Mutating a minibinder against a Streptomyces nuclear transport factor 2 family protein

The starting design is a helical minibinder of 92 residues, modelled against a nuclear transport factor 2 family protein from Streptomyces. All structures and effects described here come from computation, not from experiment.

Target sequence: MSTTATTPAELYVEVQNFYARQVRLQNDGRTEEWAATFTEDGRLKHEPDDAVVHRVGKGTFLGRAELATTMRGLHKKLTDAQIQQRHLYTMLTVEPRDDGTIETSYYSLVFRIKPGQKPAPEVSCPTHDVLVRGKGGNLLVRSRTITHDECA

Starting design: SGLQYFIDKFKSLKAEVEAVIARAEEIVKQGELVPNADEIGDRLLKAILDTQAEAEKLGNLSPEERKELQKAYNEASNANDRFLFRFIVPPF

This is the structural model for those sequences.
Amino acid sequence: MSTTATTPAELYVEVQNFYARQVRLQNDGRTEEWAATFTEDGRLKHEPDDAVVHRVGKGTFLGRAELATTMRGLHKKLTDAQIQQRHLYTMLTVEPRDDGTIETSYYSLVFRIKPGQKPAPEVSCPTHDVLVRGKGGNLLVRSRTITHDECA
Amino acid sequence: SGLQYFIDKFKSLKAEVEAVIARAEEIVKQGELVPNADEIGDRLLKAILDTQAEAEKLGNLSPEERKELQKAYNEASNANDRFLFRFIVPPF
Repeated sequence: MSTTATTPAELYVEVQNFYARQVRLQNDGRTEEWAATFTEDGRLKHEPDDAVVHRVGKGTFLGRAELATTMRGLHKKLTDAQIQQRHLYTMLTVEPRDDGTIETSYYSLVFRIKPGQKPAPEVSCPTHDVLVRGKGGNLLVRSRTITHDECA
Repeated sequence: SGLQYFIDKFKSLKAEVEAVIARAEEIVKQGELVPNADEIGDRLLKAILDTQAEAEKLGNLSPEERKELQKAYNEASNANDRFLFRFIVPPF
């Protein structure tokens, strides 16, 4: 029996730590570093396709550069409005695949934070990722699919 | 009074934001982009923040009067946040 393979528990912890770091980058407006947690050709897709078209012009984003540019613009809007947005990922499942990818599912909870007010929940989006390992063995998101509930 | 002027102005701004949201919802239901959504959001936010800056110059407000003014500001600002999250900023 191989002793070099990552156990399911070790992988789960590794993925949890990866998301904890990624979410902090996003919440803190470190948008280039956040985008760097995707592969260079990483894809982010909103479902259904038209769920966000009226907000950001399209439902699918391709590549690290486009993700960074888009997130930078969105973060500026939040900062101008004096909003801290706080993403929390919960209910994580982690499924390694035979091709070496790792499929994950979780709920992305997003809160609006403003000084002197109760934190307000804004959305809850079921999210599915395909993670891969980069050259150094570090996790990267190759594909993210964010599902928008009808009432969100 | 100076206090009531600013409270009424925040209420008017809140009502304007709510009307913009309602029109934007109609447009989106038809499958269209909200025209000039970014510019509209920036203009409404600026109006709210400029009003707050002027209101902060009021003197001689009791703590209760300060709370009343803050509540009116918060309601206008929170309405503008709804426009922002519904029509400009999705999760990523």

The binder's helix 1 and the following loop rest near target His54, while Asp38 and Asp42 on its helix 2 form salt bridges with target Lys77. Helix 3 faces target Arg112, Lys114 and Gln117, and the binder's tail reaches a largely hydrophobic pocket around target Trp34 and Met71. Each candidate is built on the template, the best design so far, and compared with it.

The first candidate carries D81R. Binder Asp81, on helix 3, lies against target Ile83 and forms salt bridges with Arg112 and Lys114. The candidate is predicted to bind much more weakly and is dropped. No reliable pose emerges, probably because a positive side chain now faces the positive residues that the aspartate paired with.

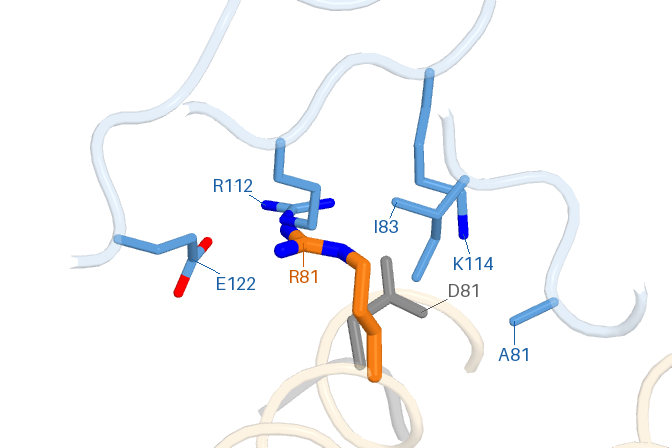
D81R overlaid on the template's pose near target Ile83, Arg112 and Lys114, with the old side chain in gray, the new one in orange and target residues in blue. In every panel, a dashed line is a polar contact in that particular model; the discussion ignores those that don't recur across predictions.

Next comes P91Q, in the tail, where the proline touches target Val123 and His148. Predicted binding is tighter, and this becomes the template. Gln91 keeps the Val123 contact, reaches target Cys125 and gains a backbone hydrogen bond to His46. Replacing the rigid proline may let the tail settle differently, though contacts also shift farther away, including a new backbone hydrogen bond between binder Gly31 and target His54.

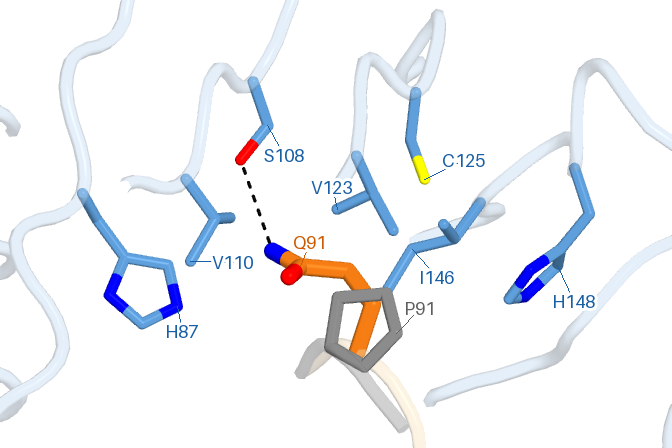
P91Q beside target Val123, Cys125 and His148.

L33H and D81S are tried together. Binder Leu33, in the loop after helix 1, touches target Gly57, and Asp81 holds its salt bridges to target Arg112 and Lys114. The pair is predicted to bind far more weakly, so the template stays. His33 meets target Val53 instead, and Ser81 touches Arg112 without any salt bridge. The lost charge is a plausible cause, but the mutations are not separated.

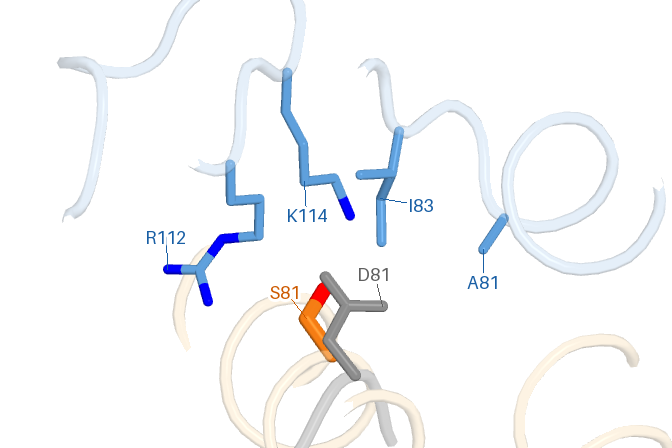
D81S with target Ile83, Arg112 and Lys114.

F92I changes the binder's terminal residue, whose ring sits among target Trp34, Leu44, Phe61, Leu67, Thr70, Met71 and Leu74, with a backbone hydrogen bond to Gln26. This candidate is predicted to bind more tightly and takes over as the template. Of those contacts, Ile92 retains only Trp34, Met71 and Gln26, but it adds a backbone hydrogen bond to target His87. Binder Pro90 now meets target Phe61, and binder Gln91 hydrogen bonds to target Gln85. A smaller hydrophobic side chain may let the tail reach polar partners more easily.

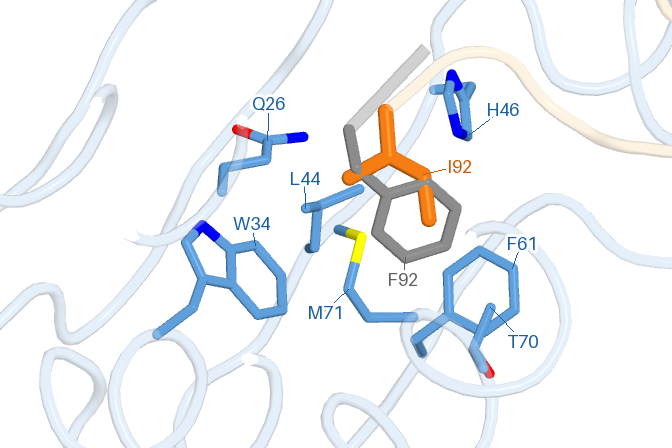
F92I among target Gln26, Trp34, Phe61 and Met71.

The following candidate combines F85M and R86Y on helix 3. Phe85 lies against target Leu78, Ile83 and Gln85, while Arg86 contacts target Arg55, despite their like charges, and makes a backbone hydrogen bond to it. Weaker binding is predicted, and neither mutation is kept. Met85 retains only Leu78, while Tyr86 preserves the Arg55 contacts. Lost packing at position 85 may outweigh any relief of repulsion, although either mutation could be responsible.

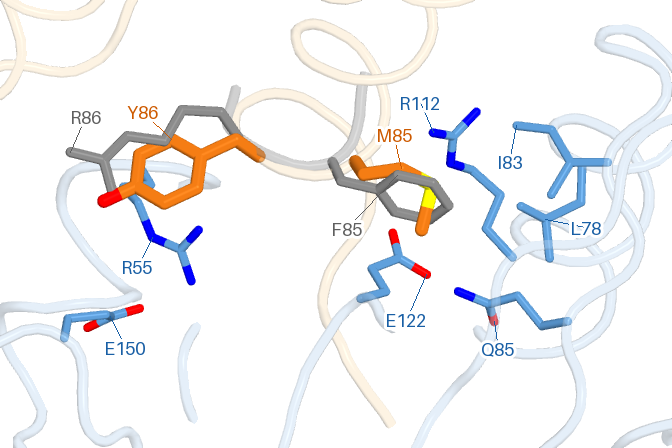
F85M and R86Y near target Arg55, Leu78, Ile83 and Gln85.

E32K reverses the charge of a binder loop residue that only grazes target His54. Predicted binding is essentially unchanged, and the template stands. Lys32 is just as peripheral, which likely explains why its charge matters little.

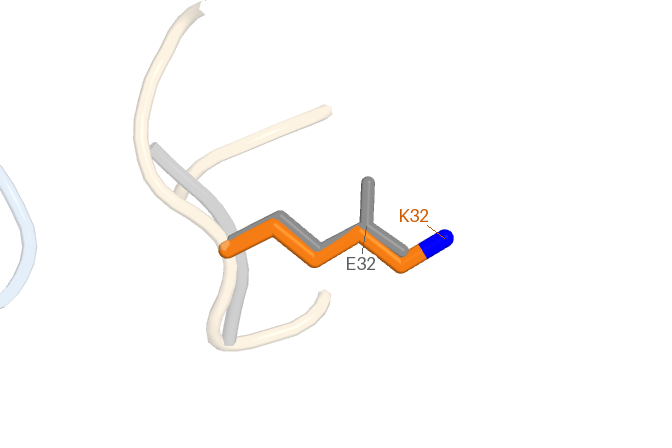
E32K, with no target residue close enough to be drawn.

F87W enlarges a helix 3 ring that brushes target Arg55 and Val56. The candidate is predicted to bind more weakly and is set aside. Trp87 makes fuller contact with Arg55, but binder Val28 loses its own contact there, so the bulkier ring may be displacing an existing interaction.

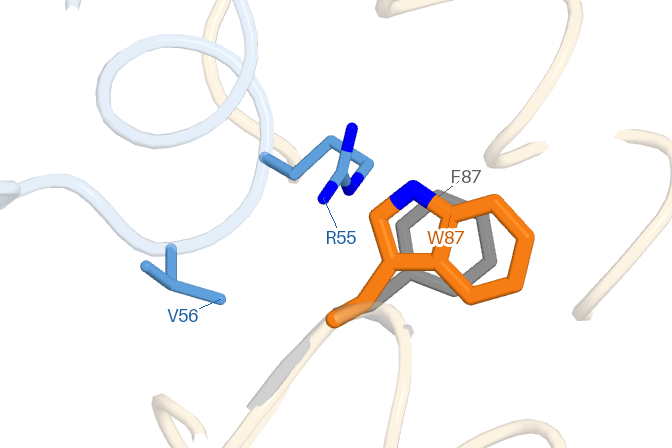
F87W beside target Arg55 and Val56.

With V89W, the mutation falls on a tail valine that rests against target Leu74 and Lys77. Predicted binding becomes much weaker, and the valine stays. Trp89 keeps only Leu74, and binder Gln91 loses its hydrogen bond to target Gln85. The indole is probably too large to fit without shifting the tail.

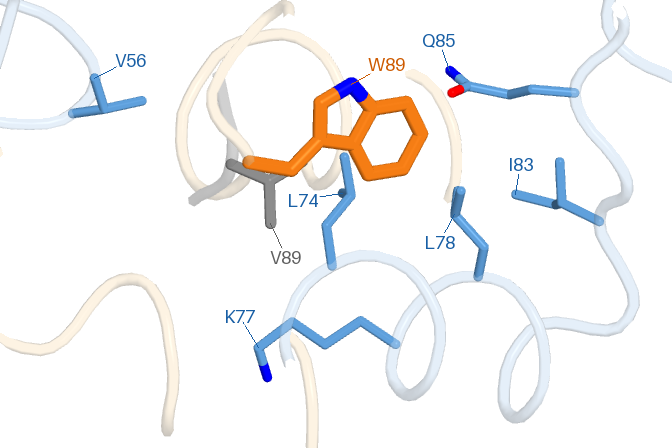
V89W near target Leu74, Lys77 and Leu78.

V28D and L84Y come as a pair. Val28, on helix 1, touches target His54 and Arg55, and Leu84, on helix 3, touches target Lys77. The result is far weaker predicted binding, and both are discarded. Tyr84 still meets Lys77, but Asp28 hardly reaches its neighbours and forms no salt bridge with Arg55. Binder Leu33, Arg86 and Val89 also lose contacts. Disrupted hydrophobic packing is a reasonable explanation, though it cannot be assigned to one mutation.

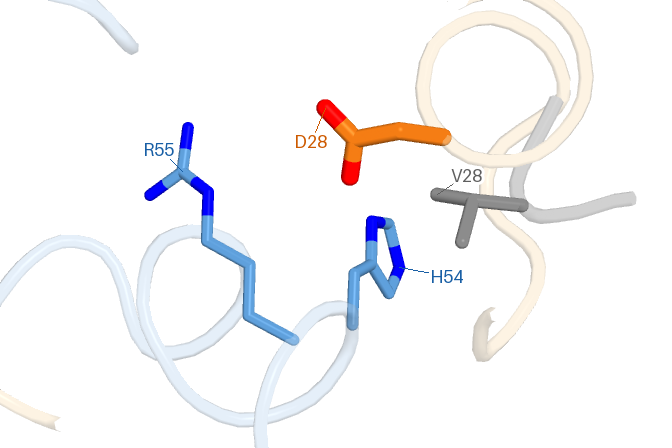
V28D next to target His54 and Arg55.

P90K replaces the tail proline that contacts target Phe61. This candidate is predicted to bind more weakly, leaving the template in place. Lys90 touches target Val52 instead, binder Arg86 loses its hold on target Arg55, and binder Gln91 loses its hydrogen bond to target Gln85. The proline may help fix the tail's path, and it likely suits an aromatic neighbour better than a charged chain does.

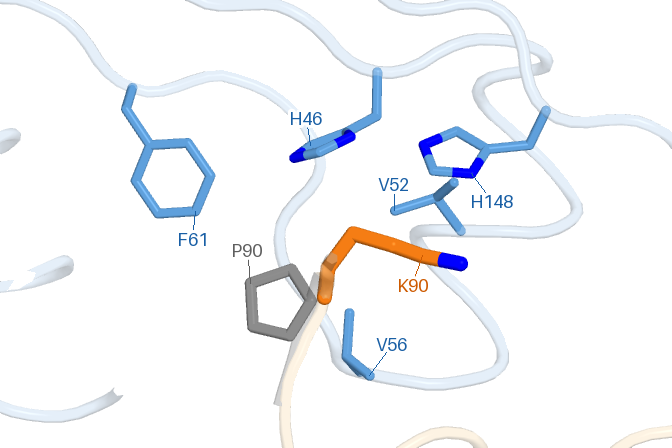
P90K among target Val52, Val56 and Phe61.

Another candidate carries F85N and R86D, replacing the binder's ring against target Leu78, Ile83 and Gln85 and its arginine against target Arg55. It is predicted to bind much more weakly and is not kept. Asn85 merely skims target Glu122, and Asp86 scarcely meets Arg55 despite its opposite charge. Both shorter, polar side chains appear to give up packing, with their separate effects unknown.

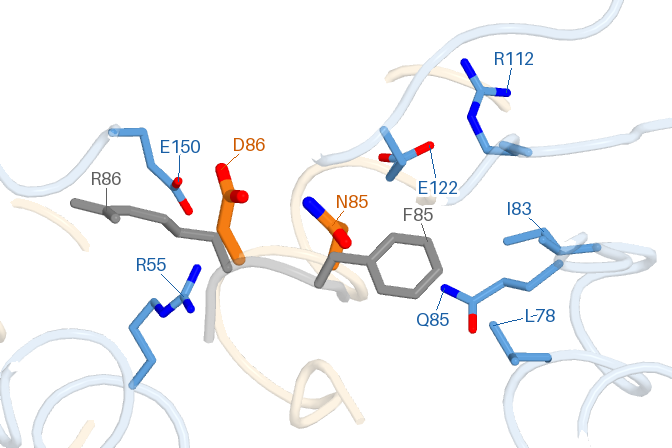
F85N and R86D with target Arg55, Leu78, Ile83 and Glu122.

N78Y and D81E alter the polar face of helix 3, where Asn78 hydrogen bonds to target Arg112 and Gln117, and Asp81 pairs with target Arg112 and Lys114. Binding is predicted to be far weaker, so the template is retained. Glu81 preserves the salt bridges, whereas Tyr78 loses the hydrogen bonds and only grazes Arg112. That points toward position 78, without clearing the longer glutamate.

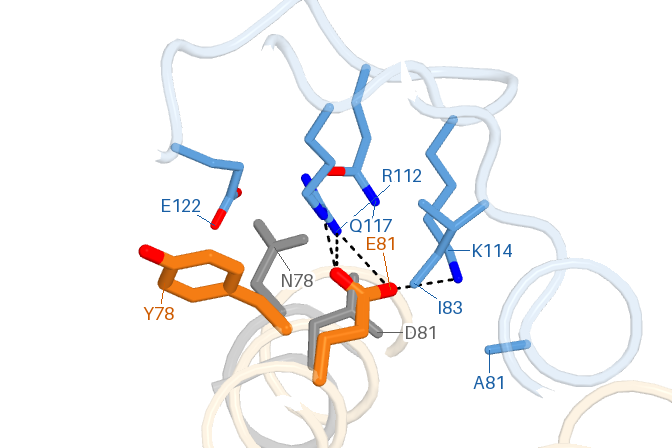
N78Y and D81E facing target Arg112, Lys114 and Gln117.

N78D alone puts an acid in place of the amide that hydrogen bonds to target Arg112 and Gln117. This candidate is predicted to bind much more weakly and is dropped. Asp78 gains a salt bridge to Arg112 but loses Gln117, and binder Gln91 loses its hydrogen bond to target Gln85. The site may need an amide, which can both donate and accept hydrogen bonds, more than it needs another charge.

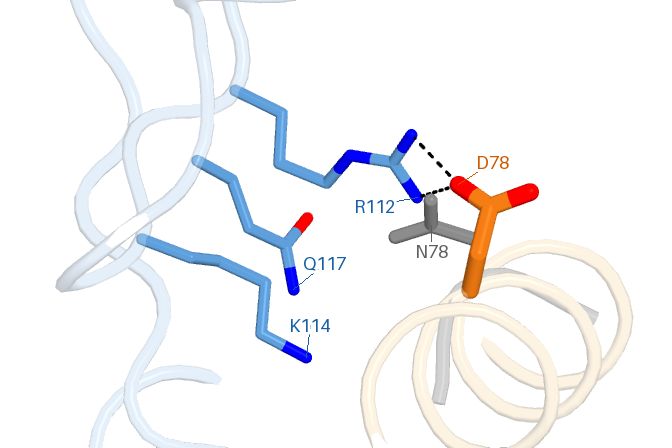
N78D with target Arg112, Lys114 and Gln117.

N78D is then combined with Q91P. In the template, Asn78 bonds to target Arg112 and Gln117, while Gln91 touches target Val123 and hydrogen bonds to Gln85 and, through the backbone, His46. Predicted binding is weaker, and the pair is not adopted. Asp78 again pairs with Arg112, and Pro91 keeps the His46 bond while contacting target Val123, Cys125 and His148. The loss is smaller than with N78D alone, so proline seems to help in this setting. The preference at position 91 may therefore depend on the rest of the binder.

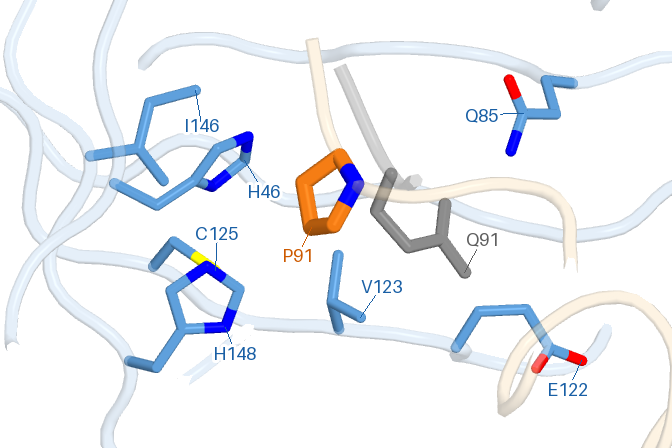
Q91P near target His46, Val123, Cys125 and His148.

N80H and F87Y both lie on helix 3. Asn80 has no steady contact with the target, and Phe87 lightly touches target Arg55 and Val56. The candidate is predicted to bind more tightly and becomes the template. His80 just reaches target Ala81, and Tyr87 touches Arg55 and Val56 as lightly as before. These contacts do not explain the gain, and neither mutation can be credited alone.

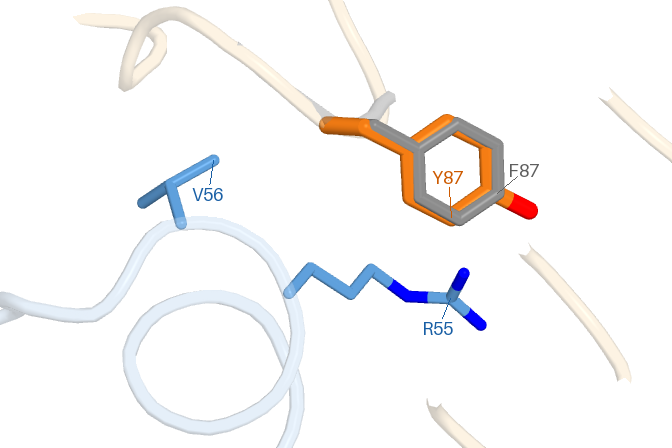
F87Y beside target Arg55 and Val56.

This template is the best design overall, carrying N80H, F87Y, P91Q and F92I. It is predicted to bind much more tightly than the starting design, with a confidently modelled interface.

Final design: SGLQYFIDKFKSLKAEVEAVIARAEEIVKQGELVPNADEIGDRLLKAILDTQAEAEKLGNLSPEERKELQKAYNEASNAHDRFLFRYIVPQI

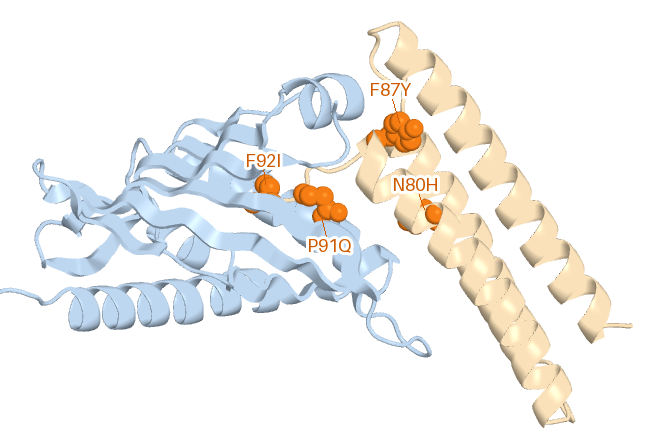
The whole final complex, with the target in pale blue, the binder in pale orange and side chains that differ from the start as orange spheres.

For this target, the predictions favor a precise polar face on binder helix 3: an aspartate at 81 for target Arg112 and Lys114, and an asparagine at 78 for target Arg112 and Gln117. In the tail they favor a small hydrophobic residue at 89, proline at 90 and isoleucine over phenylalanine at 92, with backbone hydrogen bonds to target His46, Gln26 and His87. Glutamine at 91 is favored in some settings. Binder Val28, Leu84, Phe85 and Arg86 supply packing that seems worth keeping, and His80 with Tyr87 is favored, though all of that evidence comes from paired mutations. The binder's acids at 38 and 42 also pair with target Lys77 but are untested, while position 32 tolerates either charge. The predictions argue against a positive charge at 81, an acid at 78, lysine at 90 and tryptophan at 87 or 89.